# Replacements in a minibinder against a Bacteroidota SRPBCC family protein

Target, an SRPBCC family protein from Bacteroidota: MIIQKEIIVNKNVADSWKLLGPGFADIYLWASSVNHTEPKGEGFNGATCSERGCETAMGAIKEKILQYSETEHLVKFDIYQGLPAMVKKAIHTWQVTSVGNDKSKFVLNADIQFGGFMGMMMQPMMKIMMSKMFKTMTEDFKYYVEYGKPSESKLKAIKK

Starting binder: KMSKEEIEKLIKEAEEAIKYLKKWLNYYTEQDDDDDEVVKIIKKMIKYFIFMLKKLIEKLKKQ

The predicted pose of the binder on its target:
């Protein structure tokens, strides 16, 4: 299944990219669902790492960068460990594009495949649940880029 | 007609699904009241999978 979320950020594309690409290992500073992140591995194409270990609200995961482009302001990554076996594929493509001198657009695309009898039964509900979390994540990204500090949603997640 | 191995596989899938759904439930119960419909849906699905798990265990014992 494909989930795509978009949000307008009131900062130029360079400011937004600074958090998305160079700040790849800093996701725990802004994302409500991510509690801790550690970078791993040698970077390529300008990335400072090739992998990201995340402690999330739904469990610990490991992510591997598949594509990194400073010119396209794009990172593509695969969640290859830590998801339940019913999740057969989880590939993300995150990108920022310019929409003016002081505005950018953040696009979060998630390609997630469920398998097995129970996984297929869960899929319609999982799409709803994941879509809402990804929408919050785009809002968290926007807030952190615009204000340089965690969103209200992130502050609540930390405080709990 | 399901084999013993097929029943055991479905039991493991149901257990994994319930465990995963509980993590999502915890995430959304820490959110605002505007998430209460999603919370209700998750709870209902967990109850349904627990019911199915019990039925699968009963079926396995009759093998």
């Amino acid at each position: 299944m494909i989930i795509q979320k978009e949000i307008i950020v009131n900062k130029n594309v360079a400011d937004s990219w600074k958090l998305l690409g160079p700040g790849f290992a800093d996701i725990y500073l802004w994302a409500s669902s991510v509690n801790h992140t550690e970078p791993k591995g040698e970077g390529f194409n300008g990335a400072t790492c090739s992998e990201r270990g995340c402690e999330t609200a739904m469990g610990a995961i490991k992510e591997k960068i598949l594509q990194y482009s400073e010119t396209e302001h794009l990172v593509k990554f695969d969640i290859y460990q830590g998801l339940p076996a019913m999740v057969k594929k989880a590939i993300h493509t995150w990108q920022v594009t310019s929409v003016g001198n002081d505005k950018s657009k953040f696009v979060l695309n998630a390609d997630i495949q469920f398998g097995g009898f129970m996984g297929m039964m869960m899929q319609p509900m999982m799409k709803i649940m994941m879509s809402k979390m990804f929408k919050t994540m785009t809002e968290d990204f926007k807030y952190y880029v615009e204000y340089g500090k965690p969103s209200e949603s992130k502050l609540k997640a930390i405080k709990k | 007609k399901m084999s013993k191995e097929e029943i055991e596989k479905l039991i493991k899938e149901a257990e994994e699904a319930i465990k995963y759904l509980k993590k999502w439930l915890n995430y959304y119960t820490e959110q605002d009241d505007d998430d209460d419909e999603v919370v209700k849906i998750i709870k209902k699905m967990i109850k349904y999978f627990i019911f199915m798990l019990k039925k699968l265990i009963e079926k396995l014992k009759k093998q």

Nothing here is measured in a laboratory: the structures are predicted, and each outcome is judged by a computed score.

## The methionine patch and its borders

In round 1, L10Y+V38L leaves predicted binding about level with the starting design, which remains the baseline. On binder helix 1, L10 lies against target F117 and M118, while tyrosine keeps only F117. Position 38, on helix 2, merely grazes the target with either side chain.

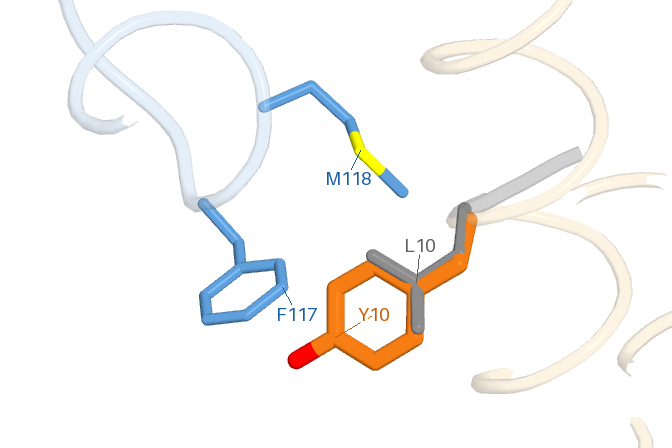
L10Y beside target F117 and M118, with the old side chain gray, the new one orange and target residues blue. Throughout, dashed lines are the polar contacts of just the one model drawn; the discussion ignores those that don't recur across predictions.

Round 2, D35E+M45F+Y48F+L56Q, is predicted to be harmless but is not kept. The helix 2 replacements loosen or lose contact with target M118, M121 and M125. In the binder's loop, position 35 gives up its salt bridge to target K132, but neighboring D36 forms one, which may compensate.

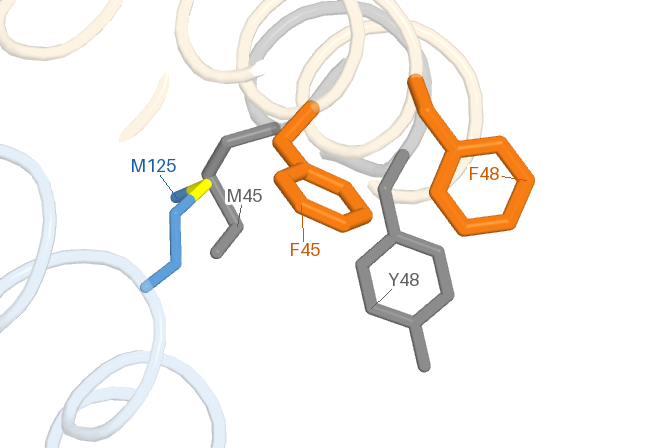
M45F and Y48F near target M125, with the old binder laid onto the new pose.

Predicted binding is weaker with L21Y+F49L in round 3. Tyrosine on helix 1 extends the leucine's contact with target M122 to M126 and M129. On helix 2, leucine only brushes target M118, where F49 covers both M118 and M122. Crowding at 21 or lost packing at 49 could be responsible.

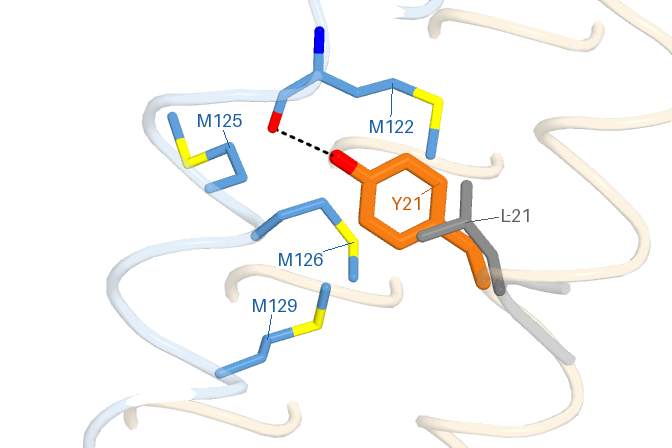
L21Y among target M122, M125, M126 and M129.

The calculation is indifferent to E30Q+M52S in round 4. Q30, late in helix 1, settles against target K160, while serine on helix 2 drops the methionine's contacts with target M118 and M121. Those contacts appear dispensable, and the baseline stays.

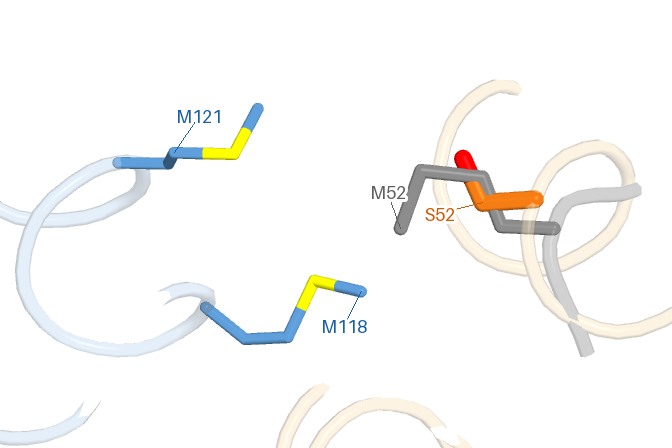
M52S with target M118 and M121.

## The aromatic face of helix 1

Round 5, Y20G+Y28E+D35W+I42W, is strongly disfavored by the calculation. The binder cannot be placed reliably, so its new contacts are unknown. In the baseline, Y20 meets target P84 and M126, Y28 and I42 share target M129, and D35 pairs with target K132. Removing two aromatic rings and putting glycine in a helix plausibly undermines this face.

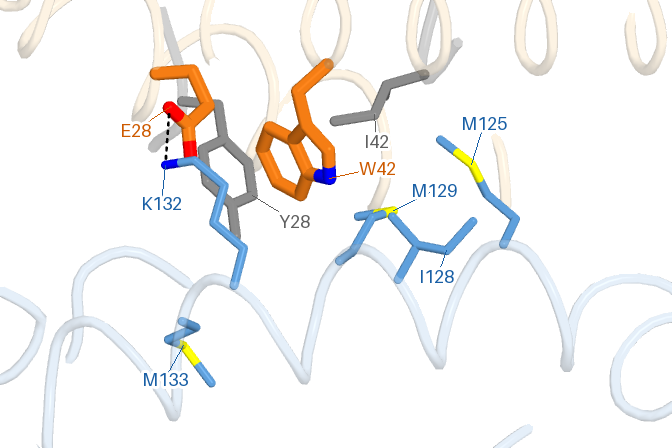
Y28E and I42W with target M125, I128, M129, K132 and M133.

With A17G+Y28R in round 6, the modelled interaction gets weaker. Glycine lacks the methyl group that rests on target M86 and M122. Arginine forfeits the tyrosine's packing and its hydrogen bonds to the target backbone at M129 and M133, and brings a positive charge near target K132. Both poorer packing and repulsion may contribute.

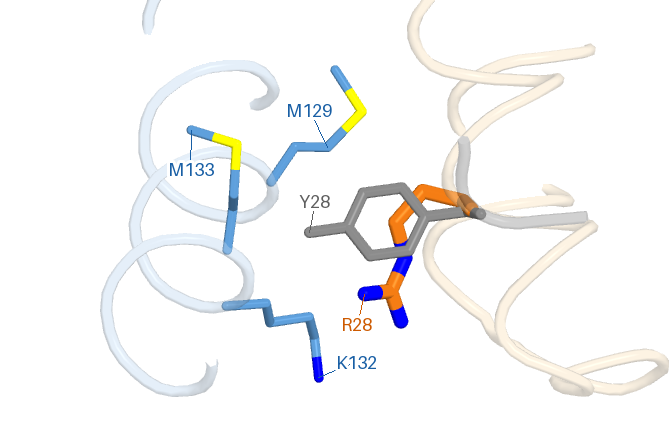
Y28R beside target M129, K132 and M133.

Y27E+Y28M+I42D+F49L, in round 7, is far inferior by the score. The binder shifts, and M28 finds no lasting contact. Y27 spans target S33, A57, M58 and M133, but glutamate retains only A57. Binder E27 and D42 form salt bridges with target K160 and K132, respectively, which apparently cannot repay the lost hydrophobic packing.

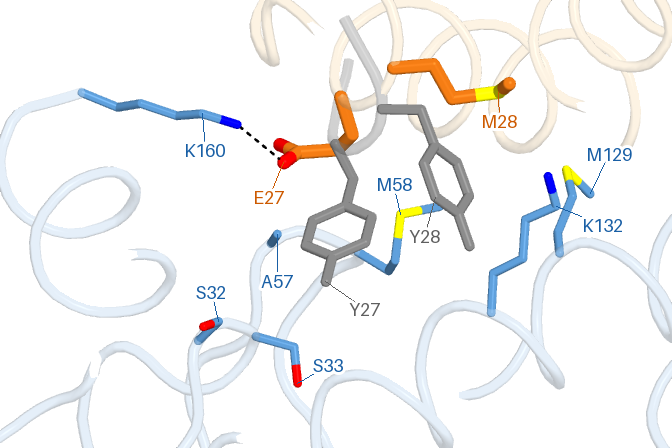
Y27E and Y28M with target S33, A57, M58, M129, K132 and K160.

Round 8, K23E+Y27E+Y28W+E30M, is predicted to be harmful. The binder again moves, and positions 23 and 27 both leave target M58. W28 still lies on target M129 and K132, and M30 engages target K160. Y27E is shared with the preceding round, making the missing ring a suspect, though it is not isolated.

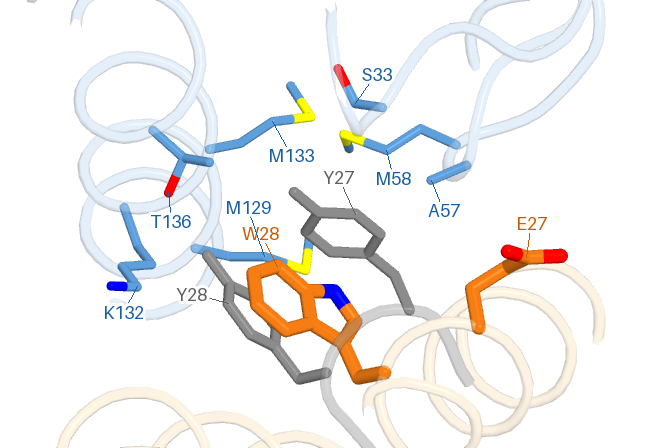
Y27E and Y28W with target S33, A57, M58, M129, K132 and M133.

## Along helix 1 and into the loop

Predicted binding holds about steady with E13Y+A17I+E30K+D32Y in round 9. Y13 reaches target A85 and M86, I17 adds target M118, and K30 hydrogen-bonds to the backbone near the target's C terminus. In the loop, Y32 meets target K132 and T136. Binder Y27 loses target M133, but the contacts do not clearly explain why so many additions bring no gain.

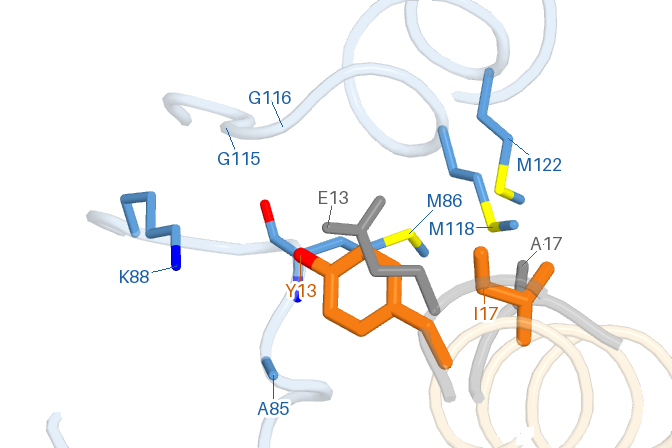
E13Y and A17I near target A85, M86, M118 and M122.

In round 10, L10Q+Y20L+I41L+F49L is neutral by the score. L20 preserves the tyrosine's contacts with target P84 and M126 and adds M86, suggesting that an aliphatic side chain suffices there. Q10 largely withdraws, L41 adds target I128, and L49 keeps target M118. Tolerance of F49L here points toward L21Y as the likelier liability in round 3.

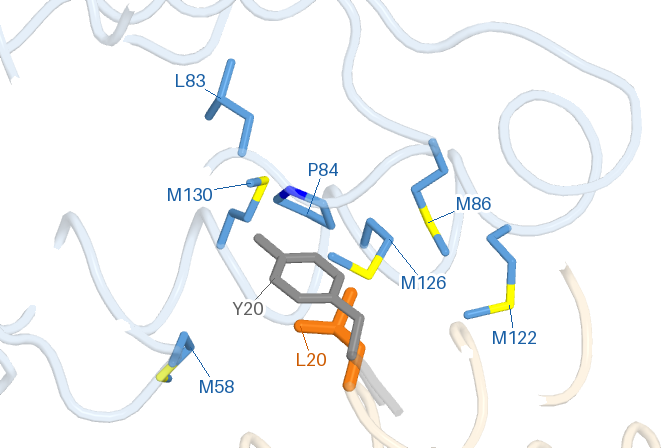
Y20L among target M58, P84, M86, M122 and M126.

The modelled interaction gets much weaker with A17I+W24L+Y28F+I42Y in round 11. Binder W24 nestles among target M58, M126, M129, M130 and M133, whose flexible, sulfur-containing side chains suit a broad aromatic ring. Leucine reaches only M58 and M129. I17 and F28 keep their packing partners, while the bulkier Y42 spreads onto target I128 and K132 as binder I41 and M45 leave target M125. Losing the indole is a likely cause, possibly compounded at 42.

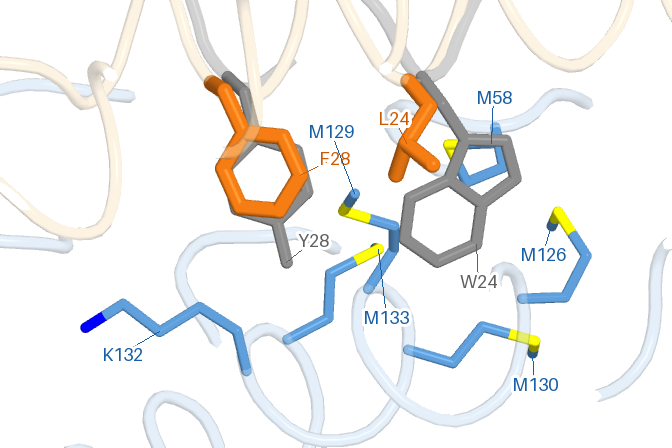
W24L and Y28F with target M58, M126, M129, M130, K132 and M133.

## The rim of the interface

Round 12, E16D+D32L, makes little difference to predicted binding. E16 on helix 1 lies along the target's P84–M86 loop and hydrogen-bonds to the A85 backbone, whereas the shorter aspartate just skims M86. Binder L32 gains packing against target K132, which could mask a loss.

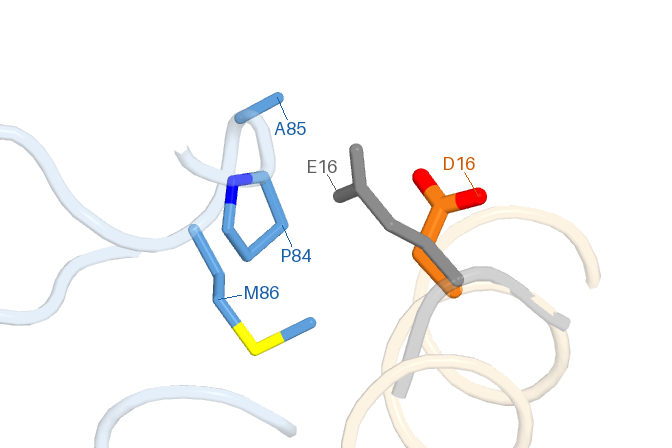
E16D beside target P84, A85 and M86.

E16D+I41K is predicted to be harmless in round 13, and the starting design is still the baseline. Aspartate again retreats from the target loop, this time without L32, so the E16 contacts seem to matter little. K41 on helix 2 stays against target M125, presumably through its aliphatic stem.

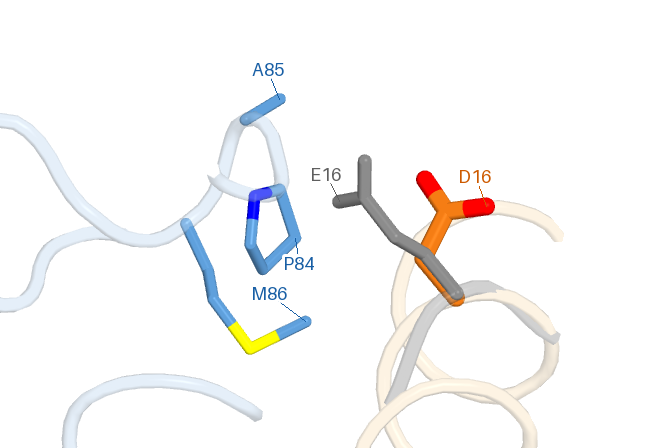
E16D and the target residues P84, A85 and M86.

The calculation favors Q31I+L56F in round 14, and this design becomes the baseline. At the end of helix 1, Q31 has no persistent partner, but isoleucine rests on target A157. On helix 2, L56 hardly reaches target M118, while phenylalanine contacts both F117 and M118. Hydrophobic coverage thus extends at opposite ends of the interface, a plausible source of the gain, although neither replacement is tested alone.

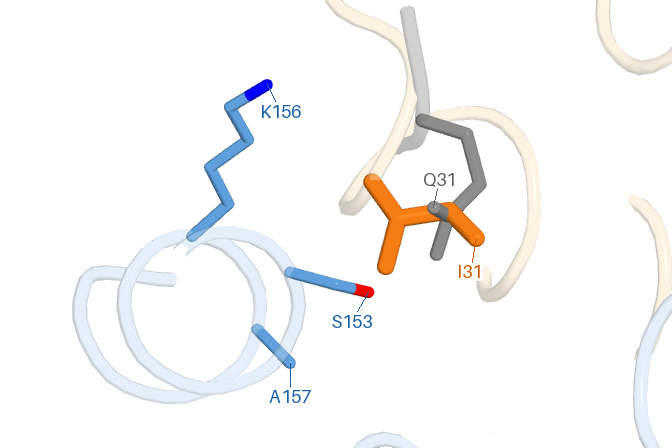
Q31I near target S153, K156 and A157.

## The central face and its flanks

Against the new baseline, E13K+L21A+Y27R+E30D in round 15 makes predicted binding much weaker. Baseline L21 contacts target M122, M125 and M129, whereas alanine scarcely reaches M125. R27 keeps target A57 and M58 but loses S32, S33 and M133. K13 and D30 also pack less at the edges, though the thinner central packing seems the likelier cause.

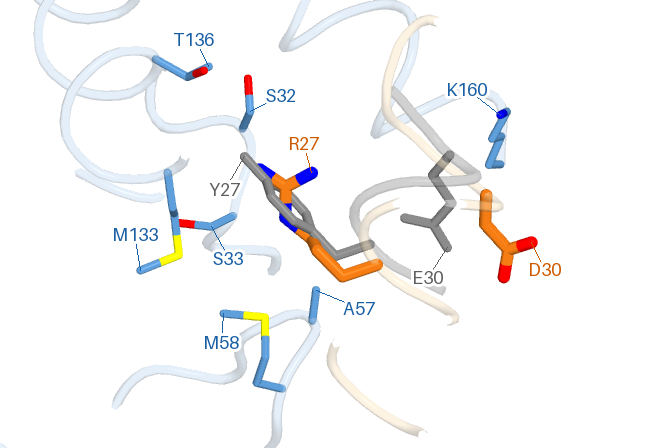
Y27R and E30D with target S32, S33, A57, M58, M133 and K160.

Round 16, E16M+L53M, is roughly equal by the score and is not adopted. Position 16 loses target P84 and A85, again suggesting a minor role. On helix 2, M53 takes over the leucine's hydrophobic contact with target M118.

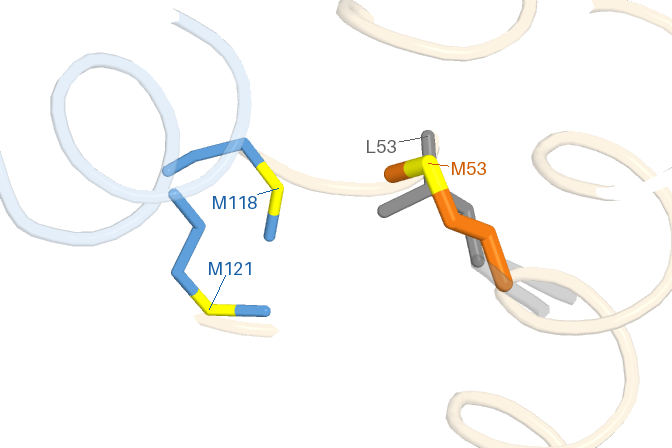
L53M beside target M118 and M121.

W24L+E30T+M45D+M52A is disfavored by the calculation in round 17. L24 misses target M130 and M133, and binder Y27 loses target M58, as in round 11. D45 puts a charge where methionine lay against hydrophobic target M125 and I128. T30 maintains contact with target K160, and position 52 has no stable partner either way, so suspicion falls on 24 and 45.

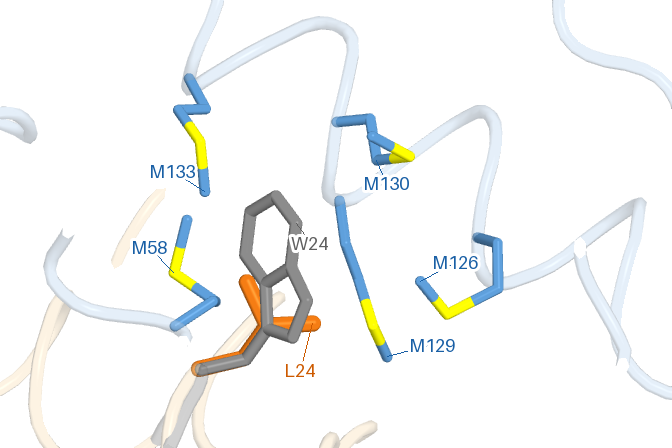
W24L among target M58, M126, M129, M130 and M133.

## The target's lysines and the face of helix 2

In round 18, N26D+Y28F+E30T+D32E makes the modelled interaction stronger, and all four replacements enter the baseline. Binder positions 26 and 32, previously unengaged, form salt bridges with target K160 and K132, respectively. E32 also hydrogen-bonds to target T136 and, through the backbone, K156, while T30 hydrogen-bonds to target K160. F28 lies against target M129 and K132 without the tyrosine's hydrogen bonds. The set may work by complementing the lysines while preserving the aromatic face.

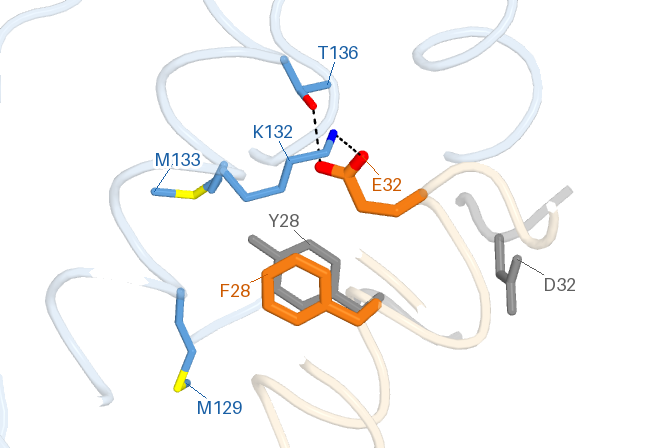
Y28F and D32E with target M129, K132, M133 and T136.

Round 19, E16R+M45Y+F49M+L53Y, is inferior by the score. R16 leaves the target loop, Y45 loses target I128, and M49 loses target M121. Y53 gains target M122 and a hydrogen bond to the M118 backbone, but binder A17 loses both residues. The larger side chain may displace existing packing.

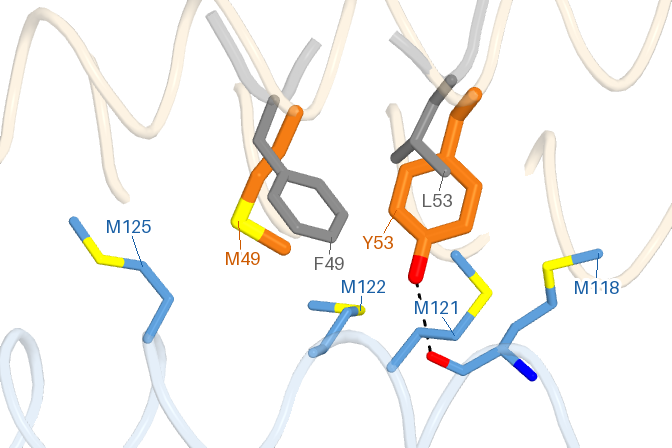
F49M and L53Y with target M118, M121, M122 and M125.

## The interface as a whole

The best design combines rounds 14 and 18 as N26D+Y28F+E30T+Q31I+D32E+L56F. Its predicted binding is stronger than that of the starting design, and its interface is modelled with confidence.

Final binder: KMSKEEIEKLIKEAEEAIKYLKKWLDYFTTIEDDDDEVVKIIKKMIKYFIFMLKKFIEKLKKQ

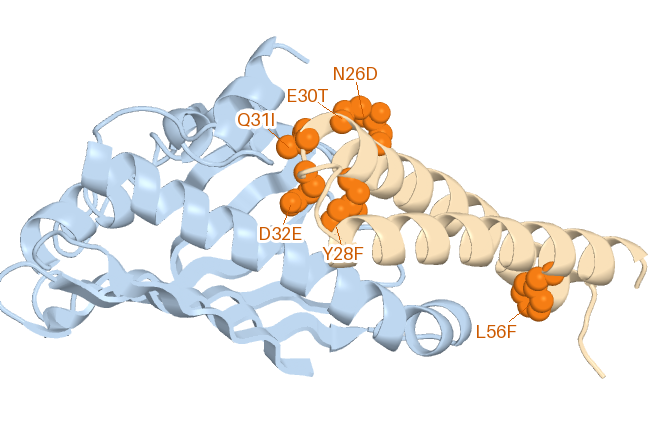
The final complex, with the target pale blue, the binder pale orange and side chains that differ from the start as orange spheres.

The predictions favor a hydrophobic binder face over the target's methionines, although grouped replacements make each position's role an inference. Helix 1 carries the center with leucine at 21, tryptophan at 24, tyrosine at 27 and phenylalanine or tyrosine at 28. Alanine or isoleucine can serve at 17, and tyrosine or leucine at 20. Helix 2 supports this face with I42, M45 and F49, with phenylalanine at 45 and leucine at 49 each tolerated in one combination.

At the edges, the calculation favors hydrophobic I31 and F56 against target A157 and F117, acidic D26 and E32 facing target K160 and K132, and a hydrogen-bonding T30. Binder positions 10, 16, 41 and 52 appear more permissive.

The predictions argue against shrinking W24, putting glycine at 17 or 20, greatly changing the size of L21 or I42, or placing a charge at 27, 28, 42 or 45. Salt bridges appear useful when added at the rim, with the central hydrophobic packing left intact.